Point mutations in an antibody Fv modelled against a DUF2249 domain-containing protein

Target sequence: MSENTQTANSSQTASAPVETLDVRTIVPMNRHTLIFQTFDALSNGAAFELVNDHDPKPLYYQFAAEMPGAFTWDYIERGPAVWRVRIGKPTKATLETESGKVG

Starting Fv sequence: VH: EVQLVQSGAEVKKPGESLNISCKASGYNFSSSVMAWVRQLPGKGLEWMGIIYVSAGVARYSPSFQGQVTISADKSISTAYLQWRSLKASDSAVYYCARANGLDWSLDLWGRGTLVTVSS VL: QSVLTQPPSVSGAPGQRVTISCAGSSSKIEEGIYFYWYQQLPGTAPKLLIYGNSNRPSGVPDRFSGSKSGTSASLAITGLQAEDEADYYCQSLDFSVEPRIVFGTGTKVTVL

Modelled complex:
């Protein structure tokens, strides 16, 4: 079984636990480096959950500018105190089967 | 140590070109975001734009779109602010500042470059 | 374009409390977006004073405090000292079109 069916459904499935990166206790200067290191280490189709004390919308725009089409971004919790975003790498299946985007 | 070192003061005439620089040290410049901020004499701070250094992608405030070019050279950890044709109204102090990628707070500032444009 | 309005000046005697308001347009400031404050001493570059509405970077005295209420922010300085005489700017973000950094109009604090 070489297909990644579980990975293709990762944004909405309750499969294996997704790694959590809570940056609220990390000095702001170090957060960005750690986030990108965590992202770079992901396998295709894998994700982590970023936990932050504010809406990380600027980070979204950096991902969009630097890696268009090469990341996924799903809000899990939208504040007001806790902001949780699932950030991942797409799979070939995810890219090919997302009919709404490819259209 | 973590710092931004800006190029020295400039005295120019209207119509001349200018390239001012901001050299970063002590942190990973290549993956960072850099902002440029103008301060007219006796006035407040104005955001001009940012650059996502890794991709070399700049985004501009509407007021500065088409007026300046923001760029970076990762090999020497340097960001640039460039004019093709200066105006007297460009006389100001120009700051570079590192933007935090999560919130765009400006947590590290250069000392500023004074640009004087006069005939 | 979005504007964050601050009083042009405030003043206080040494030891007193001063407060600087930062008022944004409600239609332009999204819930969950934070406010930041900068101190600019005379003849120097700005310095980050408050981040995330109310947090102080290392080295900023606890007499500086920030808060947010709706689309507005406030900086308080208690125990006012001569070295607090500076210009103060709030900052936030505007996502109404493209993401933009928005500075407040600035407030000069005078120590009497």

The site on the target, a DUF2249 domain-containing protein from the Terrabacteria group, comprised helical stretches spanning P28 to I35 and K57 to E66, the D53 to P56 loop, and nearby N52, P80 and W83. All structures and outcomes were computational predictions, not assay results. Residues were numbered sequentially along each chain. Each design was made from, and compared with, the best so far (the incumbent).

Once heavy-chain Y52I and light-chain P99V were in the sequence, predicted affinity was lower. The tyrosine had covered target Y61, Q62, A65 and E66, whereas isoleucine reached only A65. Light-chain V99 still met target Y61, but light-chain bonds to target D55 and K57 disappeared. The shrunken aromatic footprint may have contributed, and the starting design remained the incumbent.

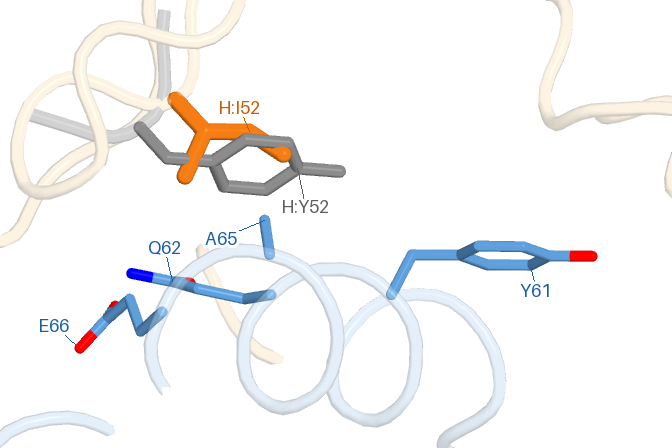
Heavy-chain Y52I beside target Y61, Q62, A65 and E66, with the old side chain gray, the new one orange and target residues blue. These views use one predicted model apiece and draw its polar contacts as dashes; the text goes by what most predictions agree on, which may be fewer bonds.

For heavy-chain D103M with light-chain F95Q, the likely result was worse binding. Methionine lay against target H54 as aspartate had, but glutamine gave up the phenylalanine's packing on target K57, P58 and Y61. A polar side chain probably suited that ring-rich patch poorly. The pair was dropped.

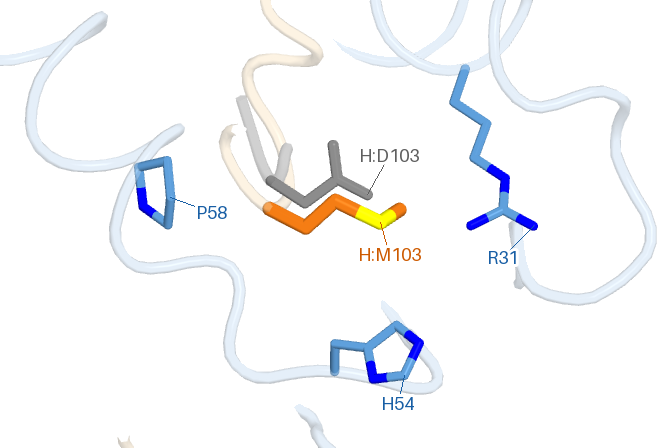
Heavy-chain D103M with target R31, H54 and P58.

Heavy-chain R98K/G101R was expected to lower affinity sharply and was discarded. Heavy-chain R98 had only grazed target M29, while G101 had formed a backbone-to-backbone hydrogen bond with target L59. The mutant could not be placed reliably on the target. Arginine may have been too large for so close an approach, but the contacts could not establish this.

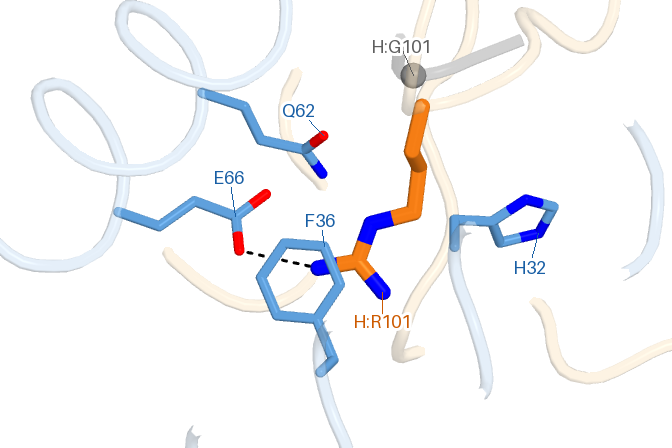
Heavy-chain G101R with target H32, F36, Q62 and E66.

On this prediction, light-chain Y36R/Y51S made binding no different, and the incumbent stood. Position 36 had no stable target contact with either residue. At framework position 51, serine lost the tyrosine's contact with target P28, suggesting that the aromatic ring was dispensable.

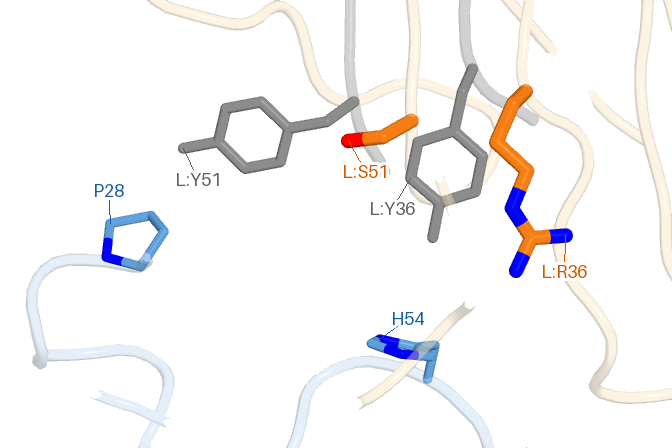
Light-chain Y36R/Y51S with target P28 and H54.

With light-chain Y51Q alone, the modelled hold on the target tightened, and this design became the incumbent. Glutamine, slimmer than tyrosine but longer than serine, preserved the packing against target P28. No contact was gained, and a backbone hydrogen bond from heavy-chain S31 to target Q62 was lost, so the contacts left the improvement unexplained.

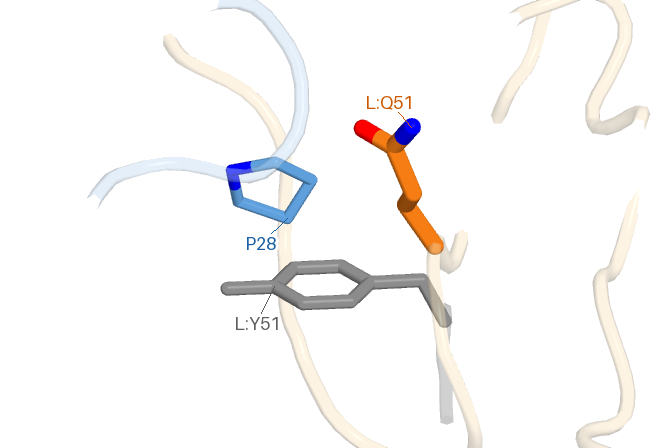
Light-chain Y51Q beside target P28.

Light-chain E31D registered as flat in predicted affinity and was not kept. Glutamate had made no lasting contact, and the shorter aspartate merely brushed target D55 and W83. The heavy-chain S31 bond to target Q62 returned without evident benefit.

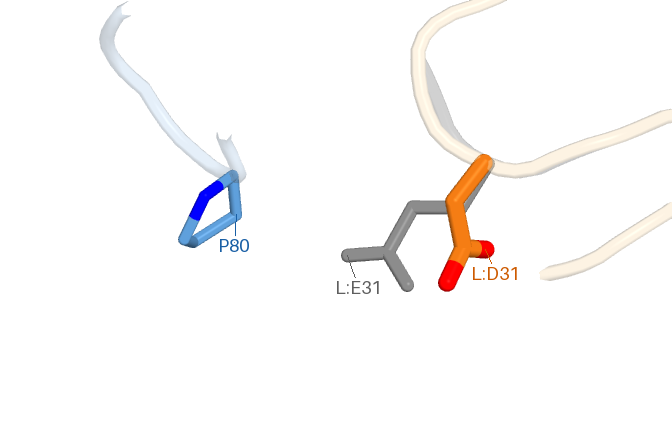
Light-chain E31D near target P80.

Once light-chain F95G/P99Y was introduced, computed affinity fell, and the pair was rejected. Glycine left target K57, P58 and Y61 without a partner at position 95. Light-chain Y99 retained the contact with target Y61 and light-chain E98 added one, but these apparently did not replace the missing hydrophobic side chain.

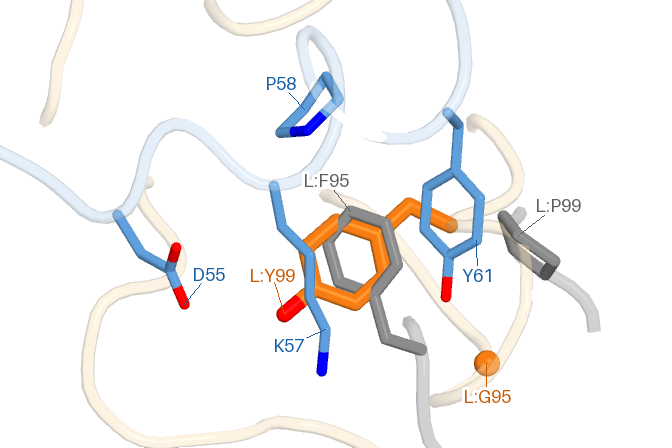
Light-chain F95G/P99Y with target D55, K57, P58 and Y61.

For heavy-chain V33I with light-chain Y34Q, the forecast was better binding, and both were carried forward. The larger isoleucine turned a glancing contact with target Q62 into packing. Glutamine exchanged the tyrosine's hydrogen bond to the target D53 backbone for one to target H54, against which it still rested. Heavy-chain S54 also gained a hydrogen bond to target E66, and light-chain N55 reached target P28. Either mutation could have accounted for the gain.

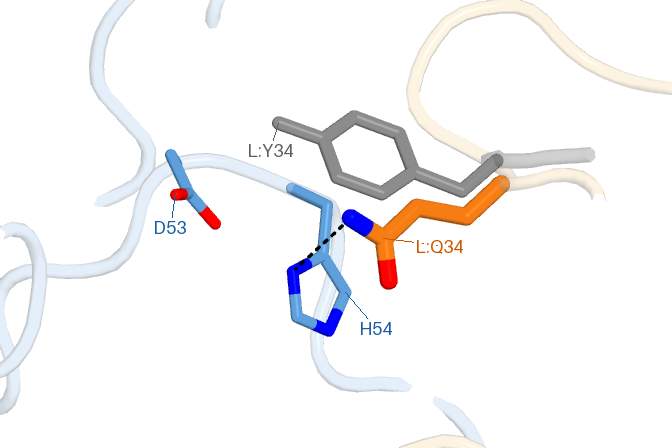
Light-chain Y34Q beside target D53 and H54.

Heavy-chain G101T was expected to leave affinity intact and was not adopted. The backbone bond to target L59 gave way to threonine packing on target H32, and neighbouring heavy-chain L102 rearranged its contacts. Gains and losses seemed to balance, suggesting room for a small side chain here.

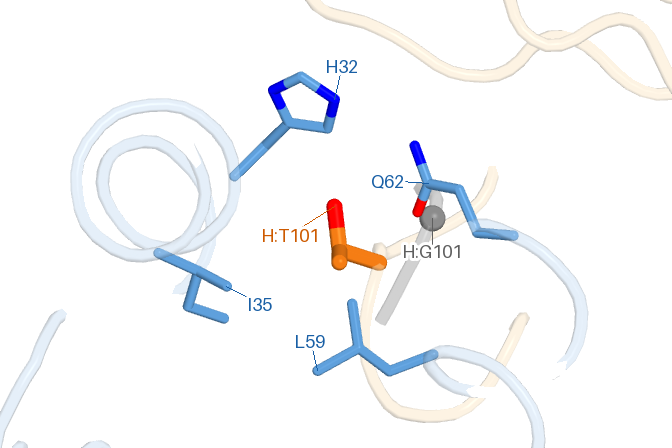
Heavy-chain G101T with target H32, I35, L59 and Q62.

According to the model, heavy-chain S54D with light-chain G32S made binding weaker, leaving the incumbent in place. Aspartate lost the serine's hydrogen bond to target E66 and hardly reached it, plausibly because the two acids repelled. Light-chain S32 met target W83 but lacked the glycine's backbone-to-backbone bond with target D55.

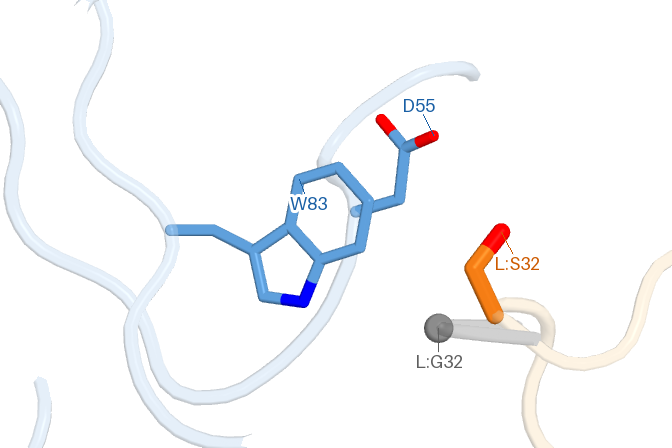
Light-chain G32S with target D55 and W83.

With heavy-chain L102H and light-chain G32V present, the predicted hold loosened greatly, and neither was retained. Leucine had nestled among target R31, H32, I35, H54, P56 and L59. Histidine added a hydrogen bond to target N52 but abandoned the nonpolar I35, P56 and L59, probably a poor trade. Valine made no stable contact, so the backbone bond to target D55 went, as did the salt bridge from light-chain E30 to target K57.

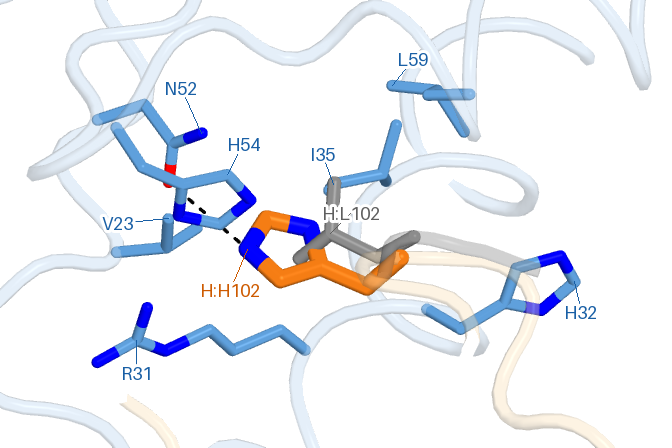
Heavy-chain L102H among target V23, R31, H32, I35, N52, H54 and L59.

Light-chain P99A registered a drop in predicted affinity and was set aside. Alanine still touched target Y61, although heavy-chain W104 no longer did. Because this mutation stood alone, it pointed to proline itself, whose ring may have held the CDR-L3 loop in a favourable shape.

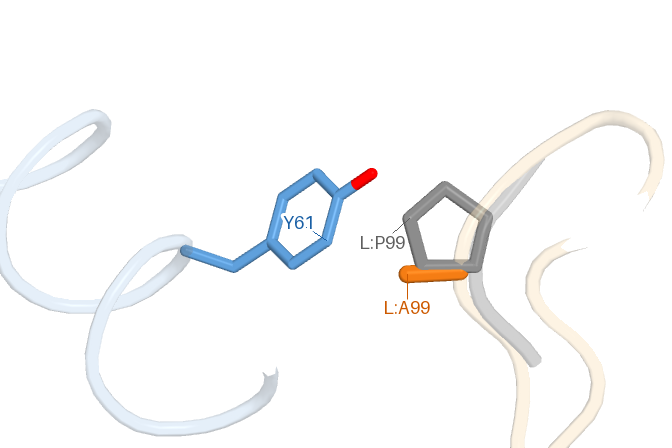
Light-chain P99A beside target Y61.

Once heavy-chain S54K and light-chain F95L were in place, modelled affinity rose, giving a new incumbent. Lysine replaced the hydrogen bond to target E66 with packing, and its charge may have suited that acid, although no salt bridge appeared. Leucine released target Y61, kept K57 and P58, and reached D55. The backbones of light-chain L95 and V97 now bonded to target K57, while the light-chain E30 salt bridge was lost. Light-chain Q34 added a hydrogen bond to target D53. Neither mutation could be credited separately.

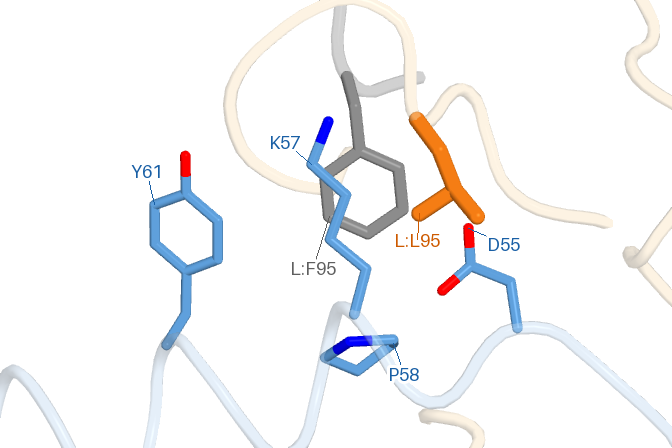
Light-chain F95L with target D55, K57, P58 and Y61.

For heavy-chain D107K with light-chain N55F, the likely result was no change, and the incumbent was retained. Lysine lay against target M29 as aspartate had, suggesting that charge mattered little there. Phenylalanine extended the contact with target P28 to V27 without a net advantage.

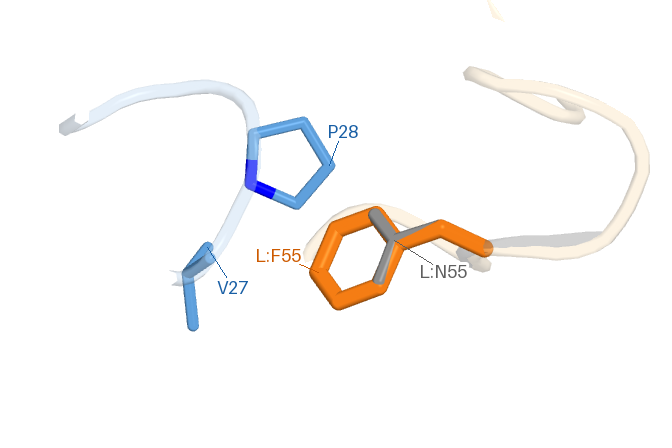
Light-chain N55F beside target V27 and P28.

Heavy-chain N100D with light-chain P99I was expected to reduce affinity and was not pursued. Asparagine had only skimmed target P28, M29 and H32, and aspartate did no more. Isoleucine added target K57 to the proline's contacts with P58 and Y61, but light-chain L95 lost its backbone bond to target K57 and its packing on P58. This was again consistent with proline organising the loop.

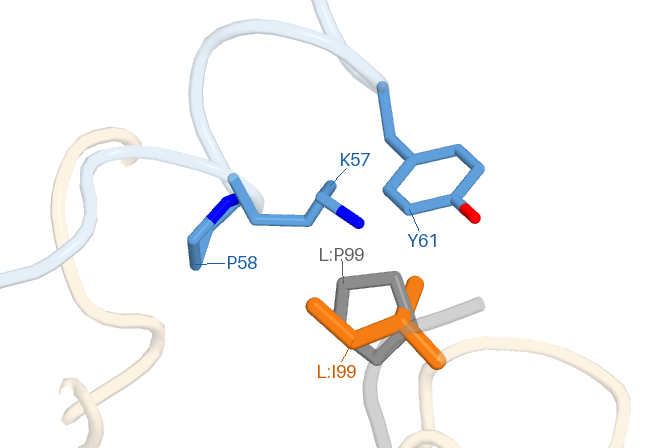
Light-chain P99I with target K57, P58 and Y61.

By prediction, light-chain G32Y/S96W made binding weaker and was not kept. Tyrosine lay against target P80 and W83 but forfeited the backbone bond to target D55, while tryptophan, like serine, scarcely met target K57. Every replacement of light-chain G32 had lost that bond, suggesting that it depended on glycine's small size or backbone freedom.

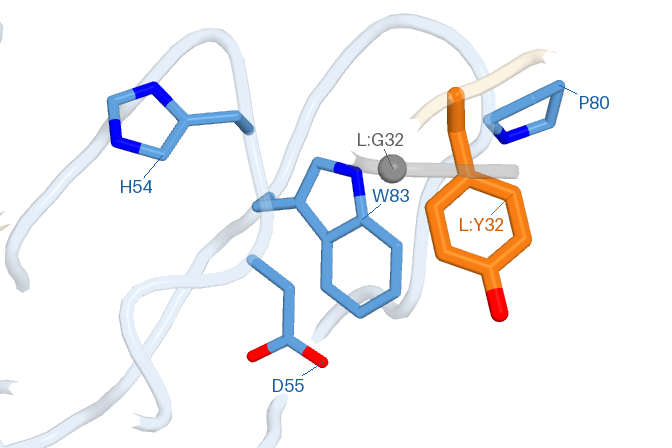
Light-chain G32Y with target H54, D55, P80 and W83.

The best design overall carried heavy-chain V33I/S54K and light-chain Y34Q/Y51Q/F95L. It had a confidently modelled interface and was predicted to bind far better than the starting Fv.

Final sequence: VH: EVQLVQSGAEVKKPGESLNISCKASGYNFSSSIMAWVRQLPGKGLEWMGIIYVKAGVARYSPSFQGQVTISADKSISTAYLQWRSLKASDSAVYYCARANGLDWSLDLWGRGTLVTVSS VL: QSVLTQPPSVSGAPGQRVTISCAGSSSKIEEGIQFYWYQQLPGTAPKLLIQGNSNRPSGVPDRFSGSKSGTSASLAITGLQAEDEADYYCQSLDLSVEPRIVFGTGTKVTVL

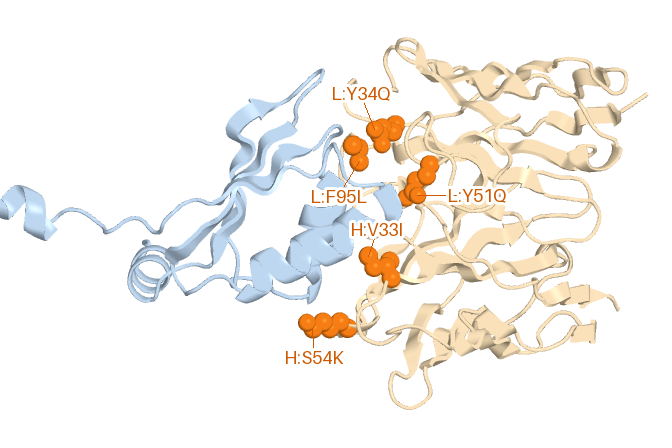
The final complex, with the target pale blue, the binder pale orange and side chains differing from the start shown as orange spheres.

The predictions favoured hydrophobic side chains at the centre of this site: leucine at heavy-chain 102 against target I35, P56 and L59, and leucine at light-chain 95 against target K57 and P58. Along the target's Y61 to E66 helix, they favoured tyrosine at heavy-chain 52, isoleucine at 33 and lysine rather than an acid at 54. Glutamine suited light-chain 34, bonding to target D53 and H54, and light-chain 51, beside target P28. Glycine at light-chain 32 and proline at light-chain 99 appeared worth preserving for loop geometry.

The predictions argued against a bulky residue at heavy-chain 101, a polar one at heavy-chain 102, and glycine or glutamine at light-chain 95. Among the position preferences, only glutamine at light-chain 51 and proline at light-chain 99 were supported by single mutations that shifted predicted affinity; the rest were inferred from paired changes.